The problem at this site was how to cover an oily patch without burying a polar group that had no partner. The target, a DinB family protein from Paenibacillus, presented a short helical stretch rich in aromatic and branched side chains, interspersed with a serine and an arginine and flanked by loops. The binding effects described here, like the structures, were computed rather than measured.

The target sequence: MDSKQAFTRFEELSQDYITTIKRYSYEDLLFKPSPTSWSLGELNNHVVGTGFIQMETLMNCRTAAALPKKKSWSGRIVYFIGSIPPIKVKMPETIEHTPFQPCSKEQLLERWHSFLNTMRELETLVSTIPRDQKMKQPYLGYLNAEEWYEHIVMHVAHHLRQQTRIERVLRKRIQDHN

The starting minibinder: QSEEEEELVLTKEDLKEFKEGAEQLGMGPIFEKALKAWKKKYGKKPIRFAAFMKEFMKAEAEAEAQ

A model of the two together, with the target as the first chain:
């Protein structure tokens, strides 16, 4: 998937998250389905926060040494399939941190728009970074800037399943309080 | 996609590492099913990465259909 196709996919995914946020009150976004589950607010902060960390890593490819390093075999599988498997794999970018709750619904939407705008700016930049300049992803191995760009999109897509599950529980809670 | 990866012929060491990578992703059973299907179809022919991945994805799709 080239960076233009990846951005088109990212734009679609980001609208799914943004539309979901807009559907609920701030108080509902903070609701945790269980002590061990994230709220929609926490999940969205995780997705955006991780996205910015990954974009920073992507930009470090500009100054990385040109090395004959490659993707791991896990990386080759993931990039051939074009998605992160839905299983409980310990992907380092998916390390279970309890993310912060958003300060407001408006702040969370502003963070999503900032993420979207930054990804739009990167779309044309990543092809200008030499492909032999790579940054290591702990599970997937050495990724160039274009591969990091695609990885960011895969991570956003990966969490949509979790968002759907959380939203289902939240809608039932709202219905039960009527 | 890398042209290197499409034309890569897998050694025995590559297959071992591929299996380990699949296991790391929780796809060990899918790897074993794909390898069995490959051997049944092609015997001892050289395993190209891209062609083997087609068997891998077929095995994954069959597992999801259960």
């Amino acid at each position: 998937m080239d960076s233009k196709q990846a951005f088109t996919r990212f734009e679609e995914l980001s609208q799914d998250y943004i539309t979901t946020i807009k559907r609920y009150s701030y108080e509902d976004l903070l609701f945790k389905p269980s002590p061990t589950s994230w709220s929609l607010g926490e999940l969205n902060n995780h997705v955006v926060g991780t996205g910015f960390i990954q974009m920073e890593t992507l930009m470090n490819c500009r100054t990385a040494a040109a090395l004959p390093k490659k993707k791991s075999w896990s990386g080759r599988i993931v990039y051939f399939i074009g998605s992160i498997p839905p299983i409980k794999v310990k992907m380092p970018e998916t390390i279970e941190h309890t993310p912060f709750q958003p300060c407001s619904k408006e702040q969370l939407l502003e963070r999503w728009h900032s993420f979207l705008n930054t990804m739009r700016e990167l779309e044309t930049l990543v092809s200008t970074i030499p492909r032999d300049q790579k940054m290591k992803q702990p599970y997937l191995g050495y990724l160039n800037a274009e591969e990091w760009y695609e990885h960011i999109v895969m991570h956003v897509a990966h969490h949509l399943r979790q968002q759907t599950r959380i939203e289902r529980v939240l809608r039932k809670r709202i219905q039960d309080h009527n | 996609q890398s042209e290197e990866e499409e034309e890569l012929v897998l050694t025995k060491e590559d297959l071992k590492e591929f299996k380990e990578g699949a296991e790391q992703l929780g796809m060990g059973p899918i790897f074993e099913k794909a390898l069995k299907a490959w051997k049944k179809k092609y015997g001892k022919k050289p395993i190209r990465f891209a062609a083997f991945m087609k068997e891998f994805m077929k095995a994954e799709a069959e597992a999801e259909a259960q």

The binder had 66 residues, so every residue numbered higher belongs to the target. In the starting model, the binder's second and fourth helices lay against the target's helical stretch, from Trp73 to Ile81. Binder residues Leu8, Leu10, Asp14, Glu17, Phe18 and Phe49 surrounded Trp73, while Glu5 formed a salt bridge with Lys71. This design served as the initial running best.

## Design 1: A50F and E60P

Both changes fell in the binder's fourth helix, where Ala50 grazed the target's Phe80 and Glu60 grazed Ile81. In this variant, predicted recognition of the target was much poorer.

Phe50 rested against Phe80, but the neighbouring Phe49 lost both Phe80 and Arg76, and Pro60 made no lasting contact. The new ring may have displaced its neighbour, or proline, which lacks a backbone NH, may have disturbed the helix. The pairing left the cause unresolved.

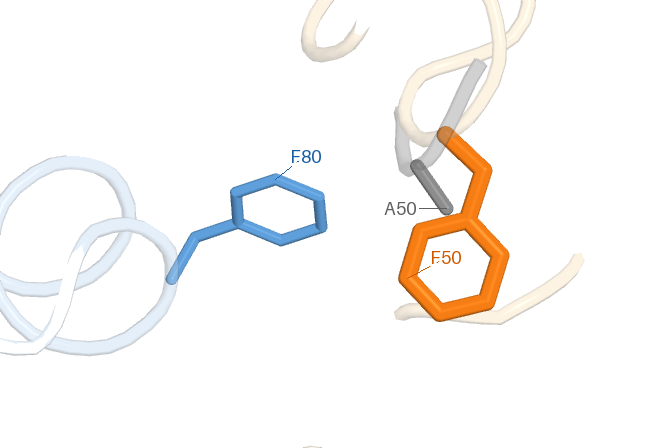
A50F beside the target's Phe80, with the old side chain in gray, the new one in orange and target residues in blue. These views use one predicted model apiece and draw its polar contacts as dashes; the discussion ignores those that don't recur across predictions.

## Design 2: L25Y

Leu25, in the binder's second helix, sat among the target's Ser74, Ile77, Val78 and Pro85. Judged against the running best, the L25Y variant's modelled hold on the target was far looser.

The binder could no longer be placed with confidence, so its contacts could not be interpreted. A long, rigid ring tipped with a hydroxyl probably did not fit the mostly nonpolar space that leucine had filled.

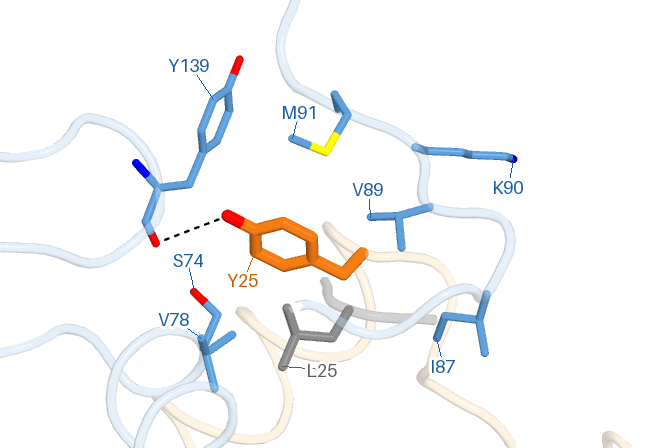
L25Y with nearby target residues, including Ser74, Val78, Ile87 and Tyr139.

## Design 3: F49Y

This change added a hydroxyl to Phe49, a fourth-helix residue that lay against the target's Trp73, Arg76 and Phe80. Predicted affinity relative to the running best fell sharply.

Tyr49 kept only Trp73. Met57 picked up Ile81, but the Glu5 salt bridge disappeared, Leu8 left Trp73 and Met53 left Ile77. Such scattered losses suggested that accommodating the hydroxyl had shifted the binder on the target.

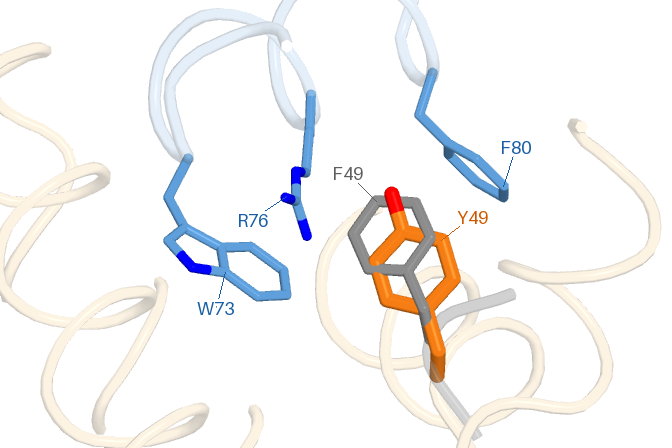
F49Y among the target's Trp73, Arg76 and Phe80.

## Design 4: F18D

Phe18, in the binder's second helix, spanned the target's Trp73 and Ile77. According to the prediction, the F18D variant bound far worse than the running best.

No reliable arrangement of the complex emerged. Aspartate removed most of the side chain's nonpolar surface and put a charge between two hydrophobic partners, where shedding its water would probably have been costly.

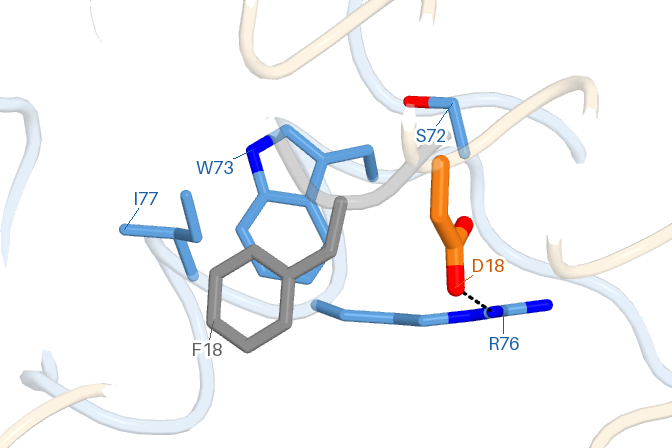
F18D with the target's Ser72, Trp73, Arg76 and Ile77.

## Design 5: Q24I

Gln24, also in the second helix, hydrogen-bonded to the target's Ser74 and leaned against Tyr139. Q24I was worth a look because it improved predicted binding, and it became part of the new running best.

Ile24 gave up the hydrogen bond and stayed against Tyr139, while the binder's Met57 gained Ile81. A hydrogen bond near solvent often earns little, since water offers a substitute, and a nonpolar side chain may simply have suited this spot better.

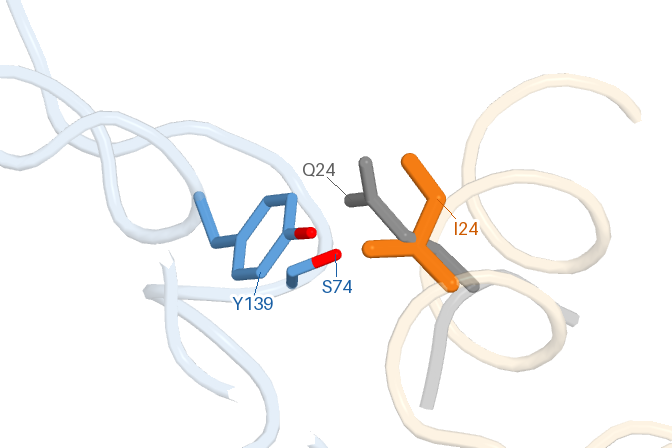
Q24I beside the target's Ser74 and Tyr139.

## Design 6: L8Y and L25Y

Two binder leucines became tyrosines: Leu8, in the loop against the target's Trp73, and Leu25, among Ser74, Ile77, Val78 and Pro85. Computed recognition of the target was much poorer than for the running best.

The model gave no trustworthy placement. L25Y alone had already done the same, so it could account for the result, and little could be learned about position 8.

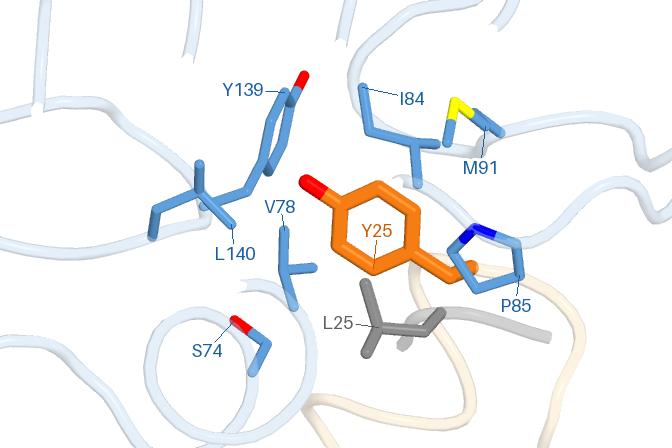
L25Y with surrounding target residues, including Ser74, Val78, Pro85 and Tyr139.

## Design 7: M57K

In the running best, Met57 of the fourth helix covered the target's Phe80 and Ile81. The M57K variant's predicted hold on the target was looser.

Lys57 retained Phe80 but lost Ile81. The methylenes of lysine can lie along a ring, but its charged tip favours water, which probably made it a less complete cover for this hydrophobic pair.

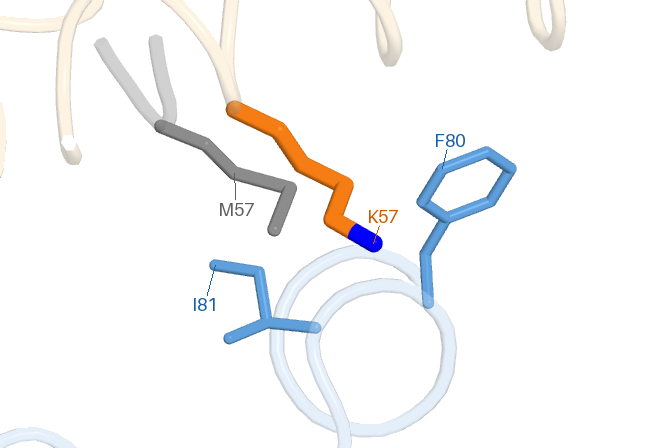
M57K next to the target's Phe80 and Ile81.

## Design 8: I24E

The binder's Ile24, resting on the target's Tyr139, was changed to glutamate. Relative to the running best, modelled affinity fell.

Glu24 kept Tyr139 and restored the hydrogen bond to Ser74, so the loss could not be traced to a missing contact. As with glutamine, the bond may not have repaid the cost of partly desolvating a polar group.

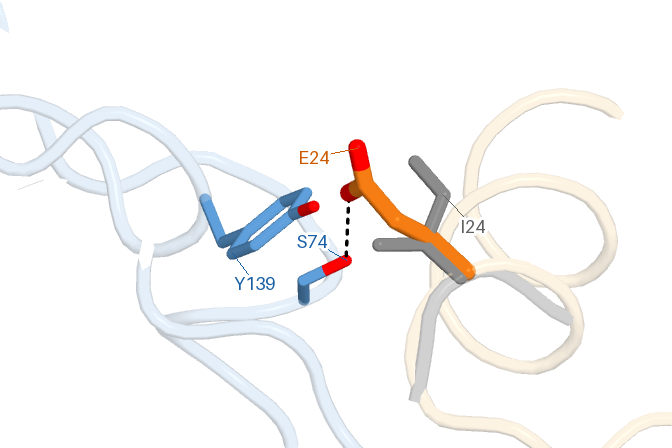
I24E beside the target's Ser74 and Tyr139.

## Design 9: D14L and L25F

Both changes lay in the second helix, where Asp14 touched the target's Trp73 and Leu25 met Ser74, Ile77, Val78 and Pro85. The variant was predicted to bind far worse than the running best.

Its position on the target was uncertain. Phenylalanine lacks tyrosine's hydroxyl, so the result hinted that a ring itself fitted poorly at position 25, although D14L could also have been responsible.

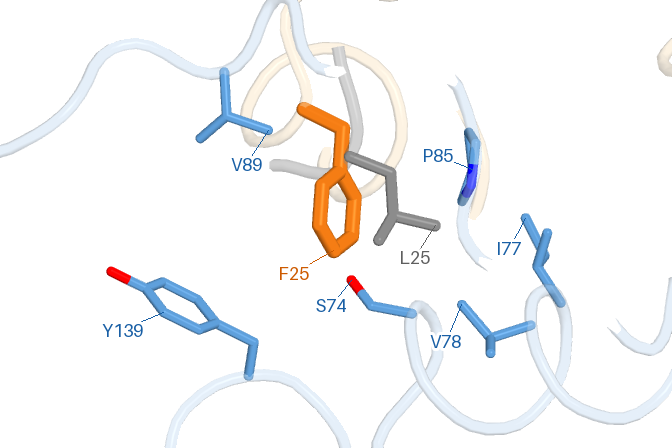
L25F with target residues including Ser74, Ile77, Val78 and Pro85.

## Design 10: E6N and F18L

Glu6, in the binder's first helix, had no persistent target contact, whereas Phe18 bridged Trp73 and Ile77. The pair merited a look because it improved computed binding, and both changes joined Q24I in the running best.

Leu18 kept both partners, and Asn6 just reached Phe80. Elsewhere in the binder, Glu5 settled against Arg76 and Ile24 left Tyr139. Leucine may have supplied the nonpolar surface that aspartate lacked while fitting more easily than a ring, but neither change was tested alone, so neither could be credited with the gain.

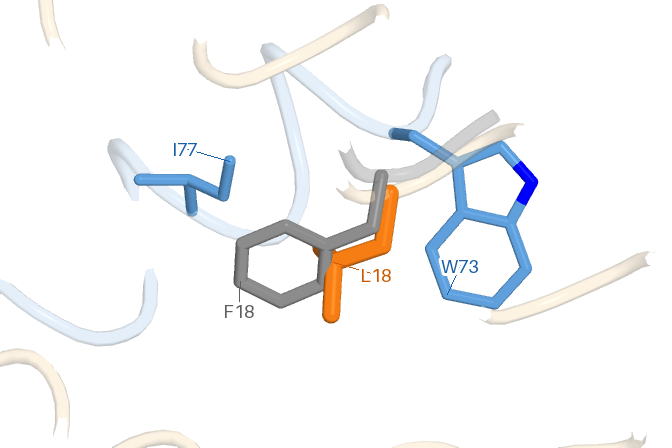
F18L between the target's Trp73 and Ile77.

## Design 11: E17H and I24Q

In the second helix, Glu17 lay against the target's Trp73 and hydrogen-bonded to it, while Ile24 now only brushed Ser74. With both replaced, predicted recognition was poorer than for the running best.

His17 stayed against Trp73 without the hydrogen bond, and Gln24 regained Tyr139 and its bond to Ser74. Returning to glutamine undid an earlier favourable change, which might have been enough, though the lost bond to Trp73 may have contributed.

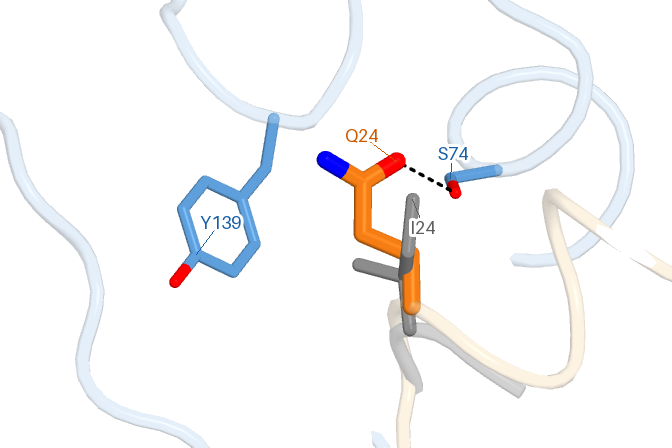
I24Q beside the target's Ser74 and Tyr139.

## Design 12: L10I and L25A

The binder's Leu10 reached Trp73 from the loop, and Leu25 still sat among Ser74, Ile77, Val78 and Pro85. Against the running best, this variant's modelled hold on the target was far looser.

Again the complex had no dependable geometry. Alanine probably left the space at position 25 underfilled, much as the rings may have overfilled it, but an effect of L10I could not be excluded.

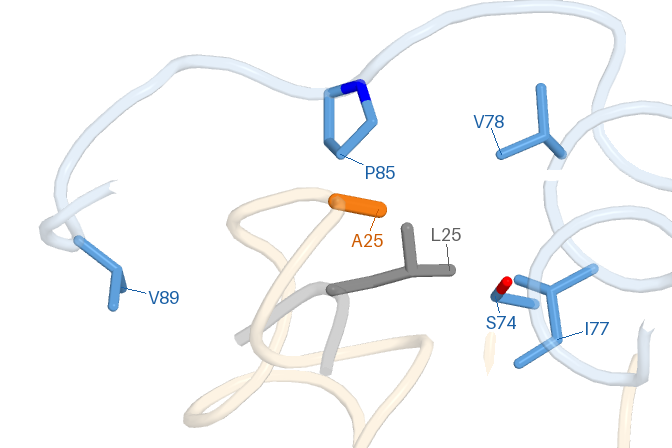
L25A with the target's Ser74, Ile77, Val78, Pro85 and Val89.

## Design 13: K54E

This change reversed the charge of Lys54, a fourth-helix residue that only skimmed the target's Phe80. Predicted affinity stayed about level, and the running best was retained.

Glu54 made the same glancing contact. The side chain presumably pointed mostly into solvent, where either charge was tolerable.

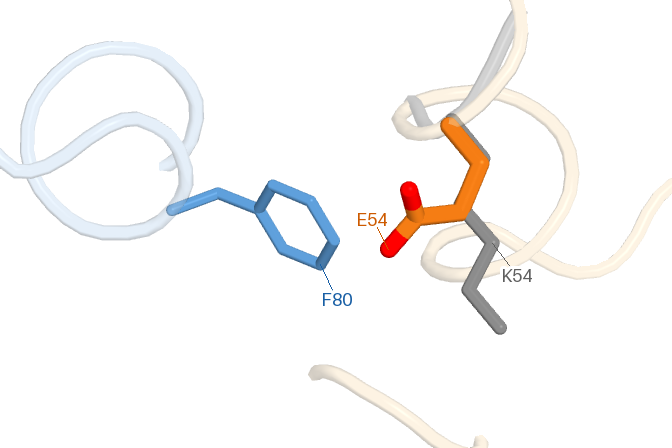
K54E near the target's Phe80.

## Design 14: L18I and M27L

Leu18 touched the target's Trp73 and Ile77, while Met27, in the binder's third helix, by now rested on Pro85. According to the prediction, the variant bound far worse than the running best.

Leu27 kept Pro85, but Ile18 reached only Trp73. Leu10 also lost Trp73 and Phe56 lost Ile77, although Ile24 recovered Tyr139. Isoleucine branches closer to the backbone than leucine and may have spanned the gap poorly, but M27L could have shared the blame.

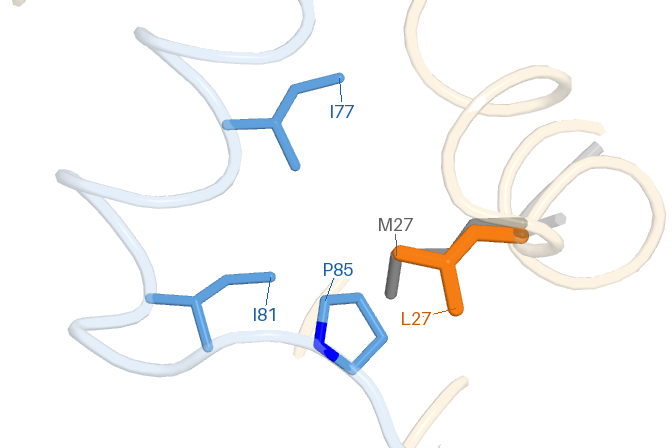
M27L with the target's Ile77, Ile81 and Pro85.

## Design 15: E17V and E60A

The binder's Glu17 both touched and hydrogen-bonded to the target's Trp73, and Glu60 lay at the fringe of Ile81. These changes deserved a look because they greatly impaired predicted binding relative to the running best.

Val17 remained against Trp73 but could not make the hydrogen bond, and Ala60 had no stable contact. The missing bond and valine's low helix propensity were plausible causes. Still, Glu60 was also replaced in the first design, so its loss could not be dismissed.

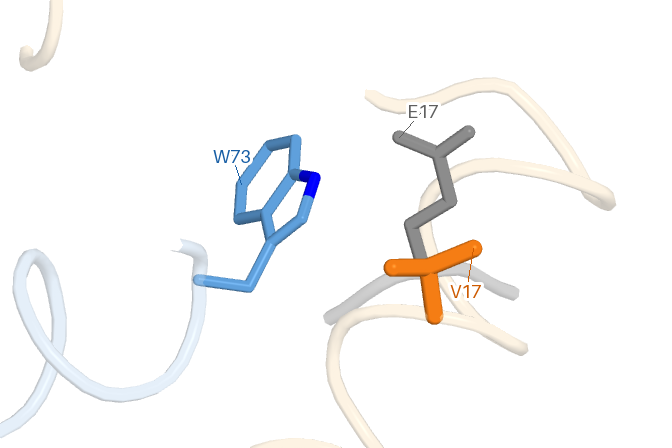
E17V beside the target's Trp73.

## What the target wanted

The best design overall was design 10, carrying E6N, F18L and Q24I. It was predicted to bind better than the start, and its interface was modelled with confidence.

Its sequence: QSEEENELVLTKEDLKELKEGAEILGMGPIFEKALKAWKKKYGKKPIRFAAFMKEFMKAEAEAEAQ

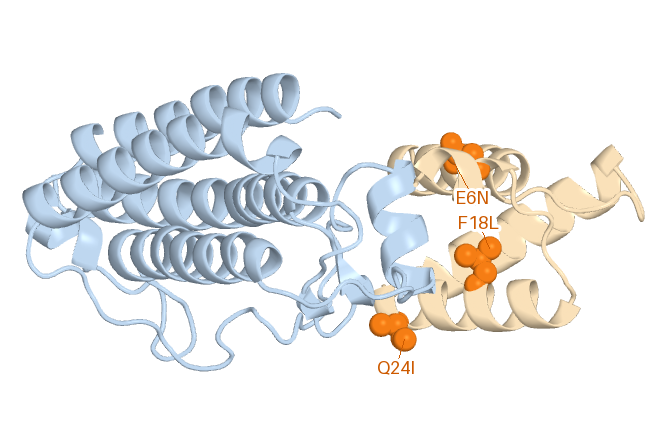
The whole final complex, with the target in pale blue, the binder in pale orange and the side chains that differ from the start as orange spheres.

The predictions favoured a closely fitted nonpolar surface over the target's Trp73, Ile77, Val78 and Phe80. On the binder, that meant leucine at 25, phenylalanine at 49, leucine or phenylalanine at 18, and methionine rather than lysine at 57. Leu8 and Leu10 flanked Trp73, while Met53 and Phe56 covered Ile77, though none was changed on its own. At 24, isoleucine was preferred to polar residues that bonded to Ser74.

The favoured design also kept the Glu5 salt bridge to Lys71, the Gly21 backbone hydrogen bond to Ser74 and the Glu17 hydrogen bond to Trp73, although their separate contributions were not established. Position 54 accepted either charge. The models argued most clearly against tyrosine at 25 or 49 and aspartate at 18. From paired changes, they also cautioned against phenylalanine or alanine at 25, isoleucine at 18, and replacing Glu17 or Glu60.